The binder covers a patch of short helices, loops and a little strand on an Immunity protein 35 domain-containing protein from Actinomycetes. This surface mixes aromatic rings, small side chains and polar groups.

Target sequence: MIDAESAREIVRDALRHAEDGSGVRCVLVGETLDYGAWWVQGYQSEAFAVHGDAFQALAGNGPYVIPKNGDAVFTLSSAEPVDEQMARLAAAG

Starting binder, a nanobody: QLQLVESGGGLVQAGGSMRLSCAASRNFNNYLVGWHRQAPGKQRELVAKIYRDRTAYADSVKGRFTISRDNTKNTVYLQMNSLKVEDTAVYYCAAVDLREFKDYWGQGTQVTVSS

This is the structural model for those sequences.
Amino acid sequence: MIDAESAREIVRDALRHAEDGSGVRCVLVGETLDYGAWWVQGYQSEAFAVHGDAFQALAGNGPYVIPKNGDAVFTLSSAEPVDEQMARLAAAG
Amino acid sequence: QLQLVESGGGLVQAGGSMRLSCAASRNFNNYLVGWHRQAPGKQRELVAKIYRDRTAYADSVKGRFTISRDNTKNTVYLQMNSLKVEDTAVYYCAAVDLREFKDYWGQGTQVTVSS
Repeated sequence: MIDAESAREIVRDALRHAEDGSGVRCVLVGETLDYGAWWVQGYQSEAFAVHGDAFQALAGNGPYVIPKNGDAVFTLSSAEPVDEQMARLAAAG
Repeated sequence: QLQLVESGGGLVQAGGSMRLSCAASRNFNNYLVGWHRQAPGKQRELVAKIYRDRTAYADSVKGRFTISRDNTKNTVYLQMNSLKVEDTAVYYCAAVDLREFKDYWGQGTQVTVSS
């Protein structure tokens, strides 16, 4: 089972791959949330999150979902509340 | 709840021009607003963004596309000139609420550039 620290490292890795295409450095933001079978971890551009440059804020950066069983990570929509999306995911499983 | 509606897409010949509009349901002058596009089989990419008086563009569209804002109409535009077949995509408008880290998206408008 993947613990919270391992989940954060998985997201950092995914962000490094995404940076290759975009050229935008990203950092984790907020807490790693526990949704039972999943961790949920948000992220944002370093320029905005650390240095306050609002022009560099990302859109479409819905948080990562990390299944604790080690299945592939995916992202949520940034346009919907996290709780609603996670409730739908739990109901499907 | 901010709602965004894109319009202006359609079919255009290569070398032509087209203007997209993103109309907001209320004032969004203090939002970071961007145009994004997603071609079939590709990831969504930022095309242009505007925040107050600052603008930026993807390298692939610099010199051809212009983003602008009409604060009195709660509308952001994307003027697309010298269109190429590779500009074919669904174009989405997004507005970022910088206080709450929430963004809003339109439904998208299809732009098809034929050779």

Residues are numbered sequentially along each chain, not by an antibody scheme. All structures and binding effects here are computed, not measured. Each variant is compared with the reference, the best design so far, and mutations always refer to the binder.

## Variant 1

In CDR3, Leu98 lies against target Phe48 and Ala54, while Asp103 hydrogen-bonds to target Ser78 and the Gly60 backbone. Which way does predicted binding move with Leu98Trp/Asp103Phe?

Sharply downward. No reliable pose emerges. Phenylalanine cannot make aspartate's hydrogen bonds, but either mutation could be responsible.

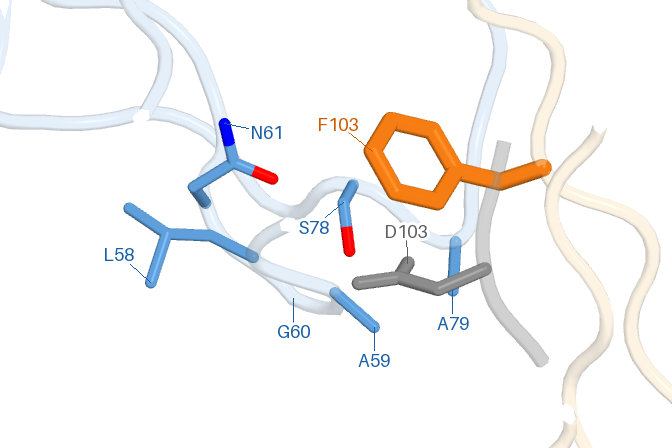
Asp103Phe near target Gly60 and Ser78, with the old side chain gray, the new one orange and target residues blue. Dashes in these pictures mark polar contacts in a single prediction; the discussion ignores those that don't recur across predictions.

## Variant 2

Leu32 in CDR1 contacts target Phe55 and Ala57. Would Leu32Phe make the modelled complex more or less stable?

Much less stable. The binder's placement becomes uncertain, perhaps because the ring is too bulky here.

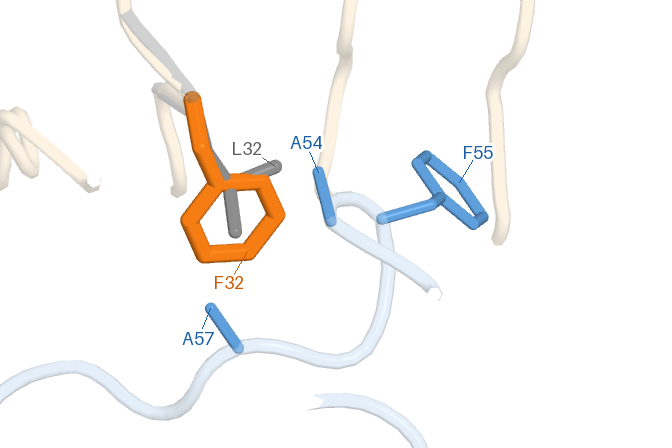
Leu32Phe, overlaid on the reference pose, beside target Phe55 and Ala57.

## Variant 3

Leu98Arg puts a charge where leucine meets target Phe48 and Ala54. Keep or toss?

Either: predicted binding is about the same, and the reference stays. Arginine only grazes those residues, while binder Phe101 gains contact with target Ala49. Leucine's packing appears dispensable.

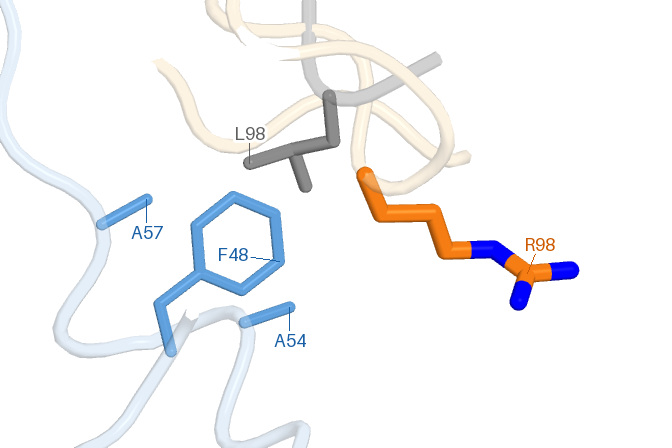
Leu98Arg beside target Phe48 and Ala54.

## Variant 4

Leu32Ile/Leu98Met changes one leucine touching target Phe55 and Ala57 and another touching target Phe48 and Ala54. Should it bind worse than the reference?

Yes, it is predicted to bind worse. With no dependable pose, contacts cannot explain the loss or assign it to either mutation.

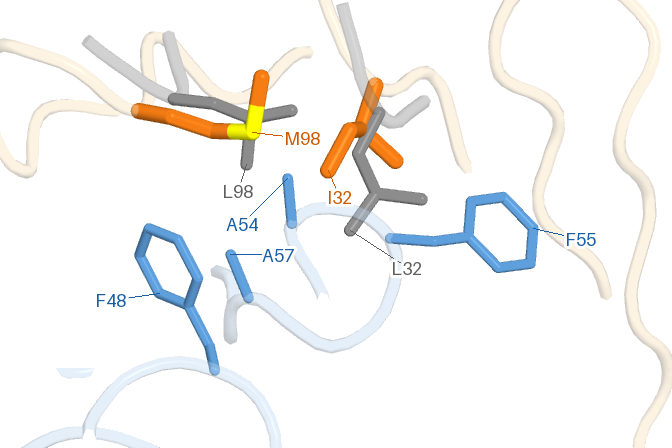
Leu32Ile/Leu98Met with target Phe48, Ala54, Phe55 and Ala57.

## Variant 5

In CDR2, Tyr51 rests on target Ala54 and Phe55, and binder Thr55 only brushes that ring. Where does computed binding go with Tyr51Arg/Thr55Val?

Upward, and this becomes the reference. Arg51 keeps tyrosine's partners and Val55 remains peripheral, so the contacts reveal neither why it improves nor which mutation helps.

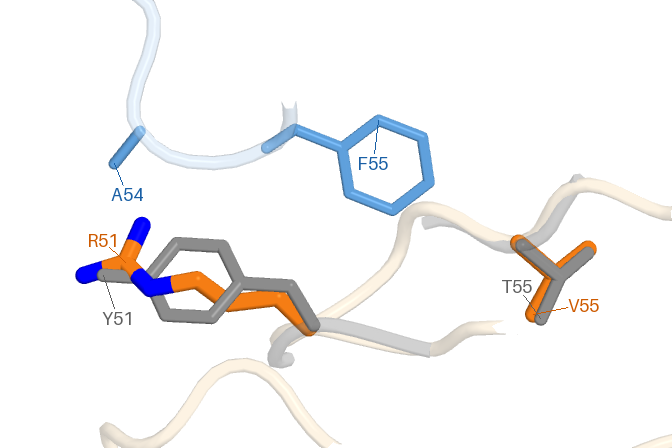
Tyr51Arg/Thr55Val beside target Ala54 and Phe55.

## Variant 6

Binder Arg54 forms a salt bridge with target Asp53 and leans on target Phe55. With Arg54His, is the complex expected to gain or lose stability?

To lose it. Histidine still touches the ring, but the salt bridge disappears, probably because histidine is shorter and mostly uncharged.

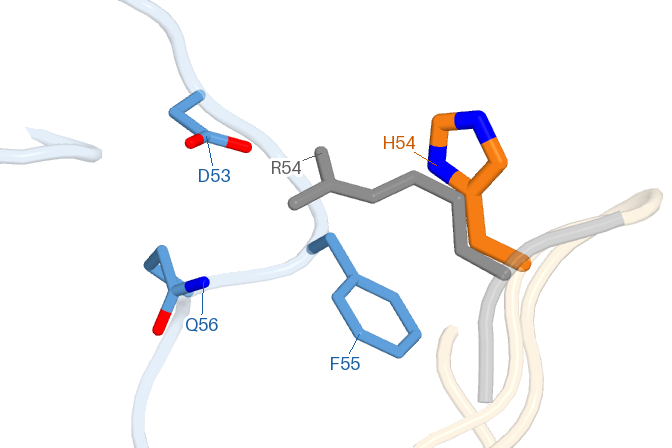
Arg54His near target Asp53 and Phe55.

## Variant 7

Binder Lys49 lies against target Phe55 and hydrogen-bonds to its backbone and to target Gln56. Lys49Phe/Arg54Trp replaces both this lysine and the arginine paired with target Asp53. Keep or toss?

Toss; predicted binding is far worse. No trustworthy pose results. The aromatics likely sacrifice polar interactions at both positions, though their effects cannot be separated.

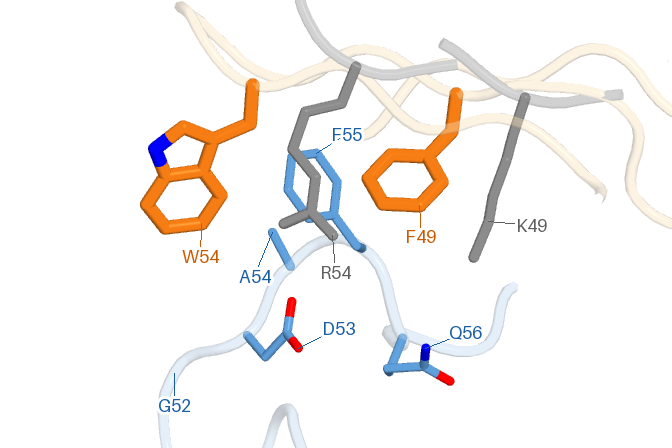
Lys49Phe/Arg54Trp around target Asp53, Phe55 and Gln56.

## Variant 8

Binder Ala56 also touches target Phe55. Should we expect Ala56Ser to bind worse than the reference?

No, the prediction is about the same, and alanine stays. Serine preserves the contact, suggesting that either small side chain fits.

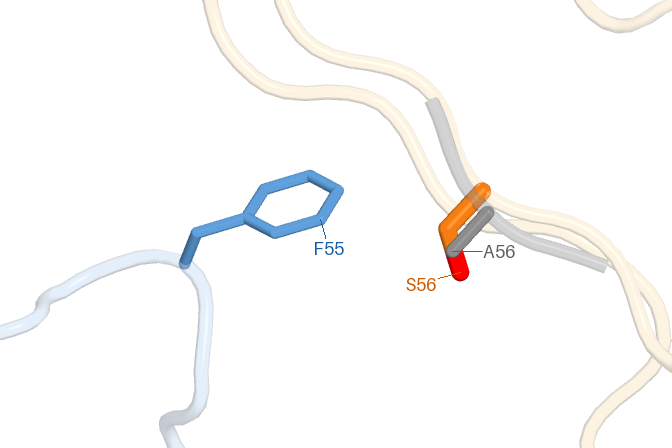
Ala56Ser beside target Phe55.

## Variant 9

Lys49Ser/Val55Leu changes the lysine bonded to target Phe55 and Gln56, plus a valine at the interface's edge. Which direction does modelled binding take?

Steeply downward. The pose is unresolved. Serine is probably too short to replace lysine, although leucine may contribute to the loss.

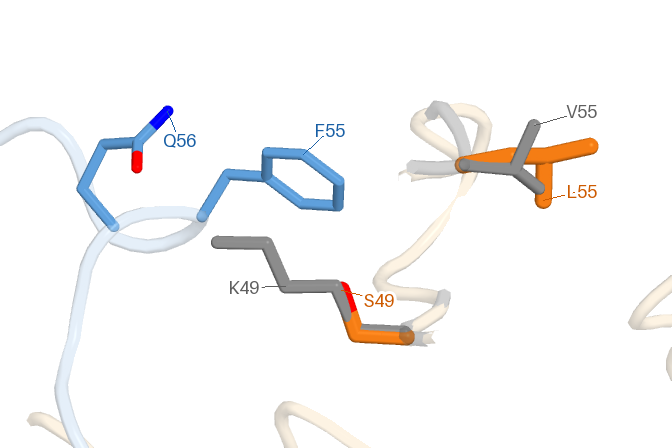
Lys49Ser/Val55Leu, overlaid on the reference pose, near target Phe55 and Gln56.

## Variant 10

Binder Arg51 contacts target Ala54 and Phe55. If Arg51Val goes in, is the predicted complex more or less stable?

Far less stable. The binder cannot be placed reliably. Tyrosine and arginine both reach the target from here, which short, branched valine plausibly cannot.

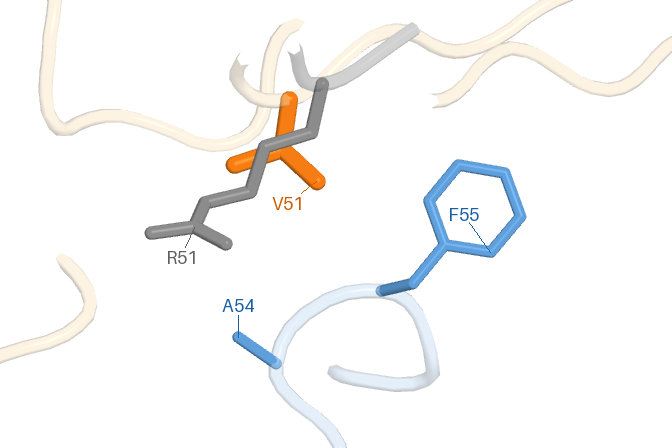
Arg51Val beside target Ala54 and Phe55.

## Variant 11

Leu98Pro replaces the leucine resting on target Phe48 and Ala54. For binding, keep or toss?

Keep; predicted binding improves, giving a new reference. Proline scarcely touches either residue. Binder Asp103 gains contact with target Ala59, while binder Arg51 loses target Phe55. These changes do not clearly explain the gain; proline may stiffen CDR3 in a suitable shape.

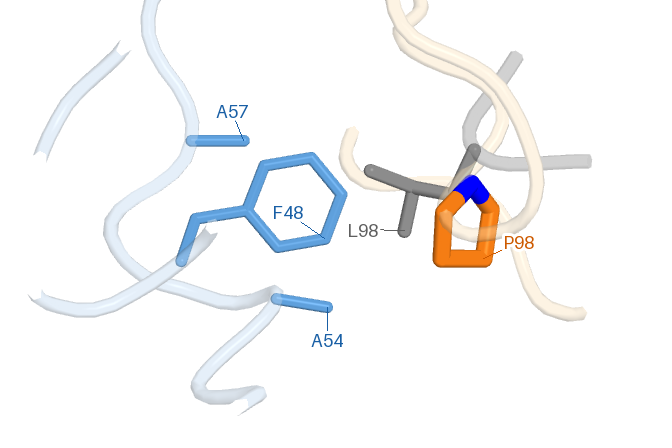
Leu98Pro near target Phe48 and Ala54.

## Variant 12

Ala94 in CDR3 hardly reaches target Ala59. Should Ala94Ile bind worse than the reference?

No, it is predicted to bind better and becomes the reference. Isoleucine sits against target Ala59, probably filling a gap. Binder Asp103 and Trp105 lose contact with that alanine, and binder Arg44 gains a hydrogen bond to the target's Gly60 backbone.

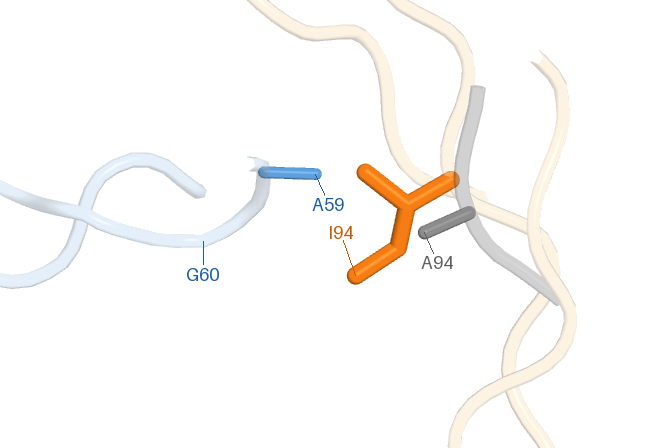
Ala94Ile beside target Ala59 and Gly60.

## Variant 13

Binder Leu32 still meets target Phe55 and Ala57. How does computed binding shift with Leu32Asp?

Far downward. No convincing pose is found. Burying a carboxylate against these nonpolar side chains is likely costly.

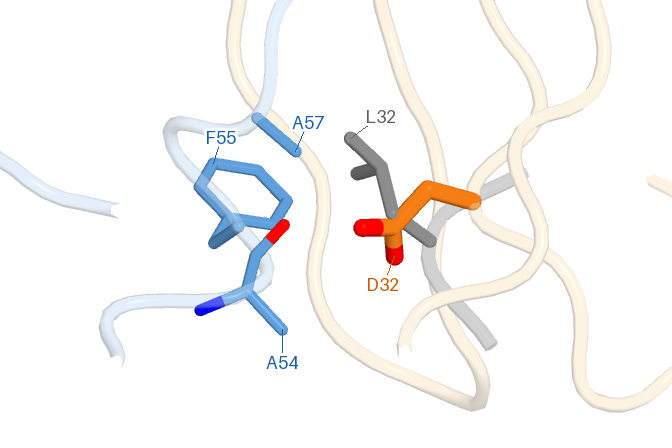
Leu32Asp near target Phe55 and Ala57.

## Variant 14

Leu32Ile, now alone, swaps the leucine on target Phe55 and Ala57 for its isomer. Would the modelled complex be more or less stable?

Much less stable. Isoleucine keeps both partners, but other contacts shift. Binder Arg51 trades target Ala54 for Phe55, binder Pro98 settles onto target Phe48 and Ala54, and binder Phe101 loses target Val29 and Ala49. Branching nearer the backbone may disturb the wider fit.

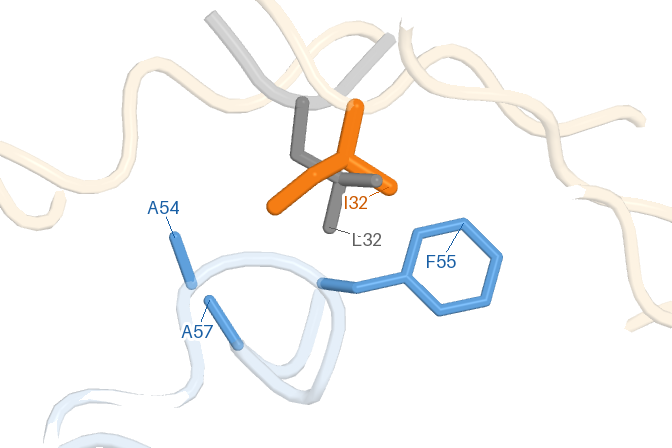
Leu32Ile beside target Ala54, Phe55 and Ala57.

## Variant 15

Binder Val55 skims target Phe55, and binder Asp103 bonds to target Gly60 and Ser78. Val55Tyr/Asp103Ser: keep or toss?

Toss; predicted binding worsens. Tyrosine stays peripheral, while serine retains the Gly60 backbone bond but misses target Ser78. That loss is a plausible cause, though it is not tested alone.

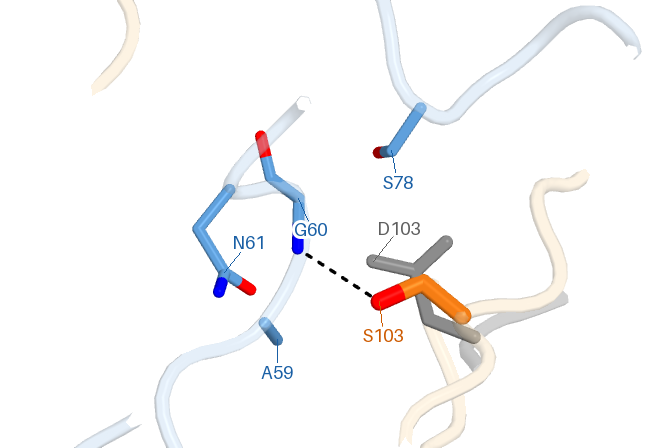
Asp103Ser near target Gly60 and Ser78.

## Variant 16

Arg99Lys/Asp103Glu changes an arginine with no lasting target contact and the aspartate bonded to target Gly60 and Ser78. Is it expected to bind worse than the reference?

Yes, far worse. Lysine makes no lasting contact either, and glutamate keeps both hydrogen bonds. Binder Pro98 gains target Phe48 and Ala54, while binder Phe101 loses target Val29. The longer acid may displace CDR3, but a role for lysine cannot be excluded.

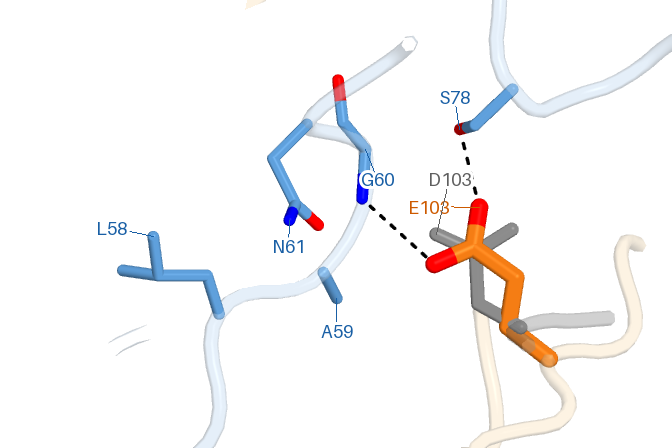
Asp103Glu near target Gly60, Asn61 and Ser78.

## What the target wants

The best design is variant 12, carrying Tyr51Arg/Thr55Val/Ala94Ile/Leu98Pro. It is predicted to bind far better than the start, with a confidently modelled interface.

Final sequence: QLQLVESGGGLVQAGGSMRLSCAASRNFNNYLVGWHRQAPGKQRELVAKIRRDRVAYADSVKGRFTISRDNTKNTVYLQMNSLKVEDTAVYYCIAVDPREFKDYWGQGTQVTVSS

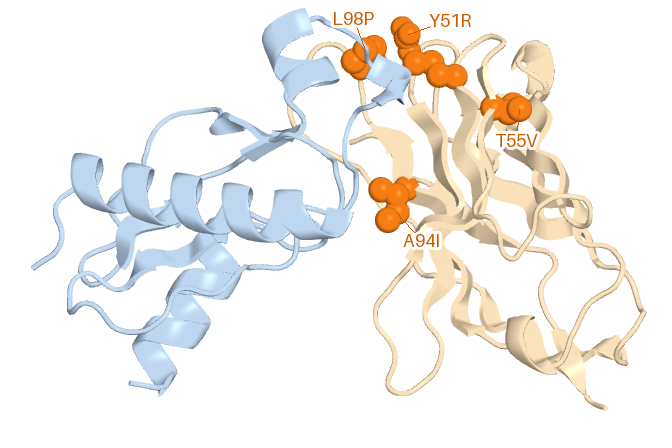
The final complex, with the target pale blue, the binder pale orange and side chains that differ from the start as orange spheres.

The predictions favor a binder that surrounds target Phe55 and its neighbors with closely fitted side chains. That means leucine at binder position 32, a long residue such as arginine at 51 and a small one at 56. Binder Lys49 and Arg54 both lie against the ring while making polar links, to the target's Phe55 backbone and Asp53 respectively.

Around target Ala59 and Gly60, they favor hydrophobic packing from binder Ile94, alongside Val96, and aspartate at 103, although that position is only changed in pairs. In the final model, binder Arg44 and Trp105 add hydrogen bonds here, and binder Phe101 covers target Val29, Gln44, Phe48 and Ala49. These three binder residues, like Val96, are never mutated. At binder position 98, proline is preferred despite making little contact.

The changes to avoid, by these predictions, are a ring, an acid or beta-branching at binder position 32, a short side chain at 51, and loss of the polar links at 49, 54 and 103. Even a conservative swap that keeps its own contacts can weaken predicted binding.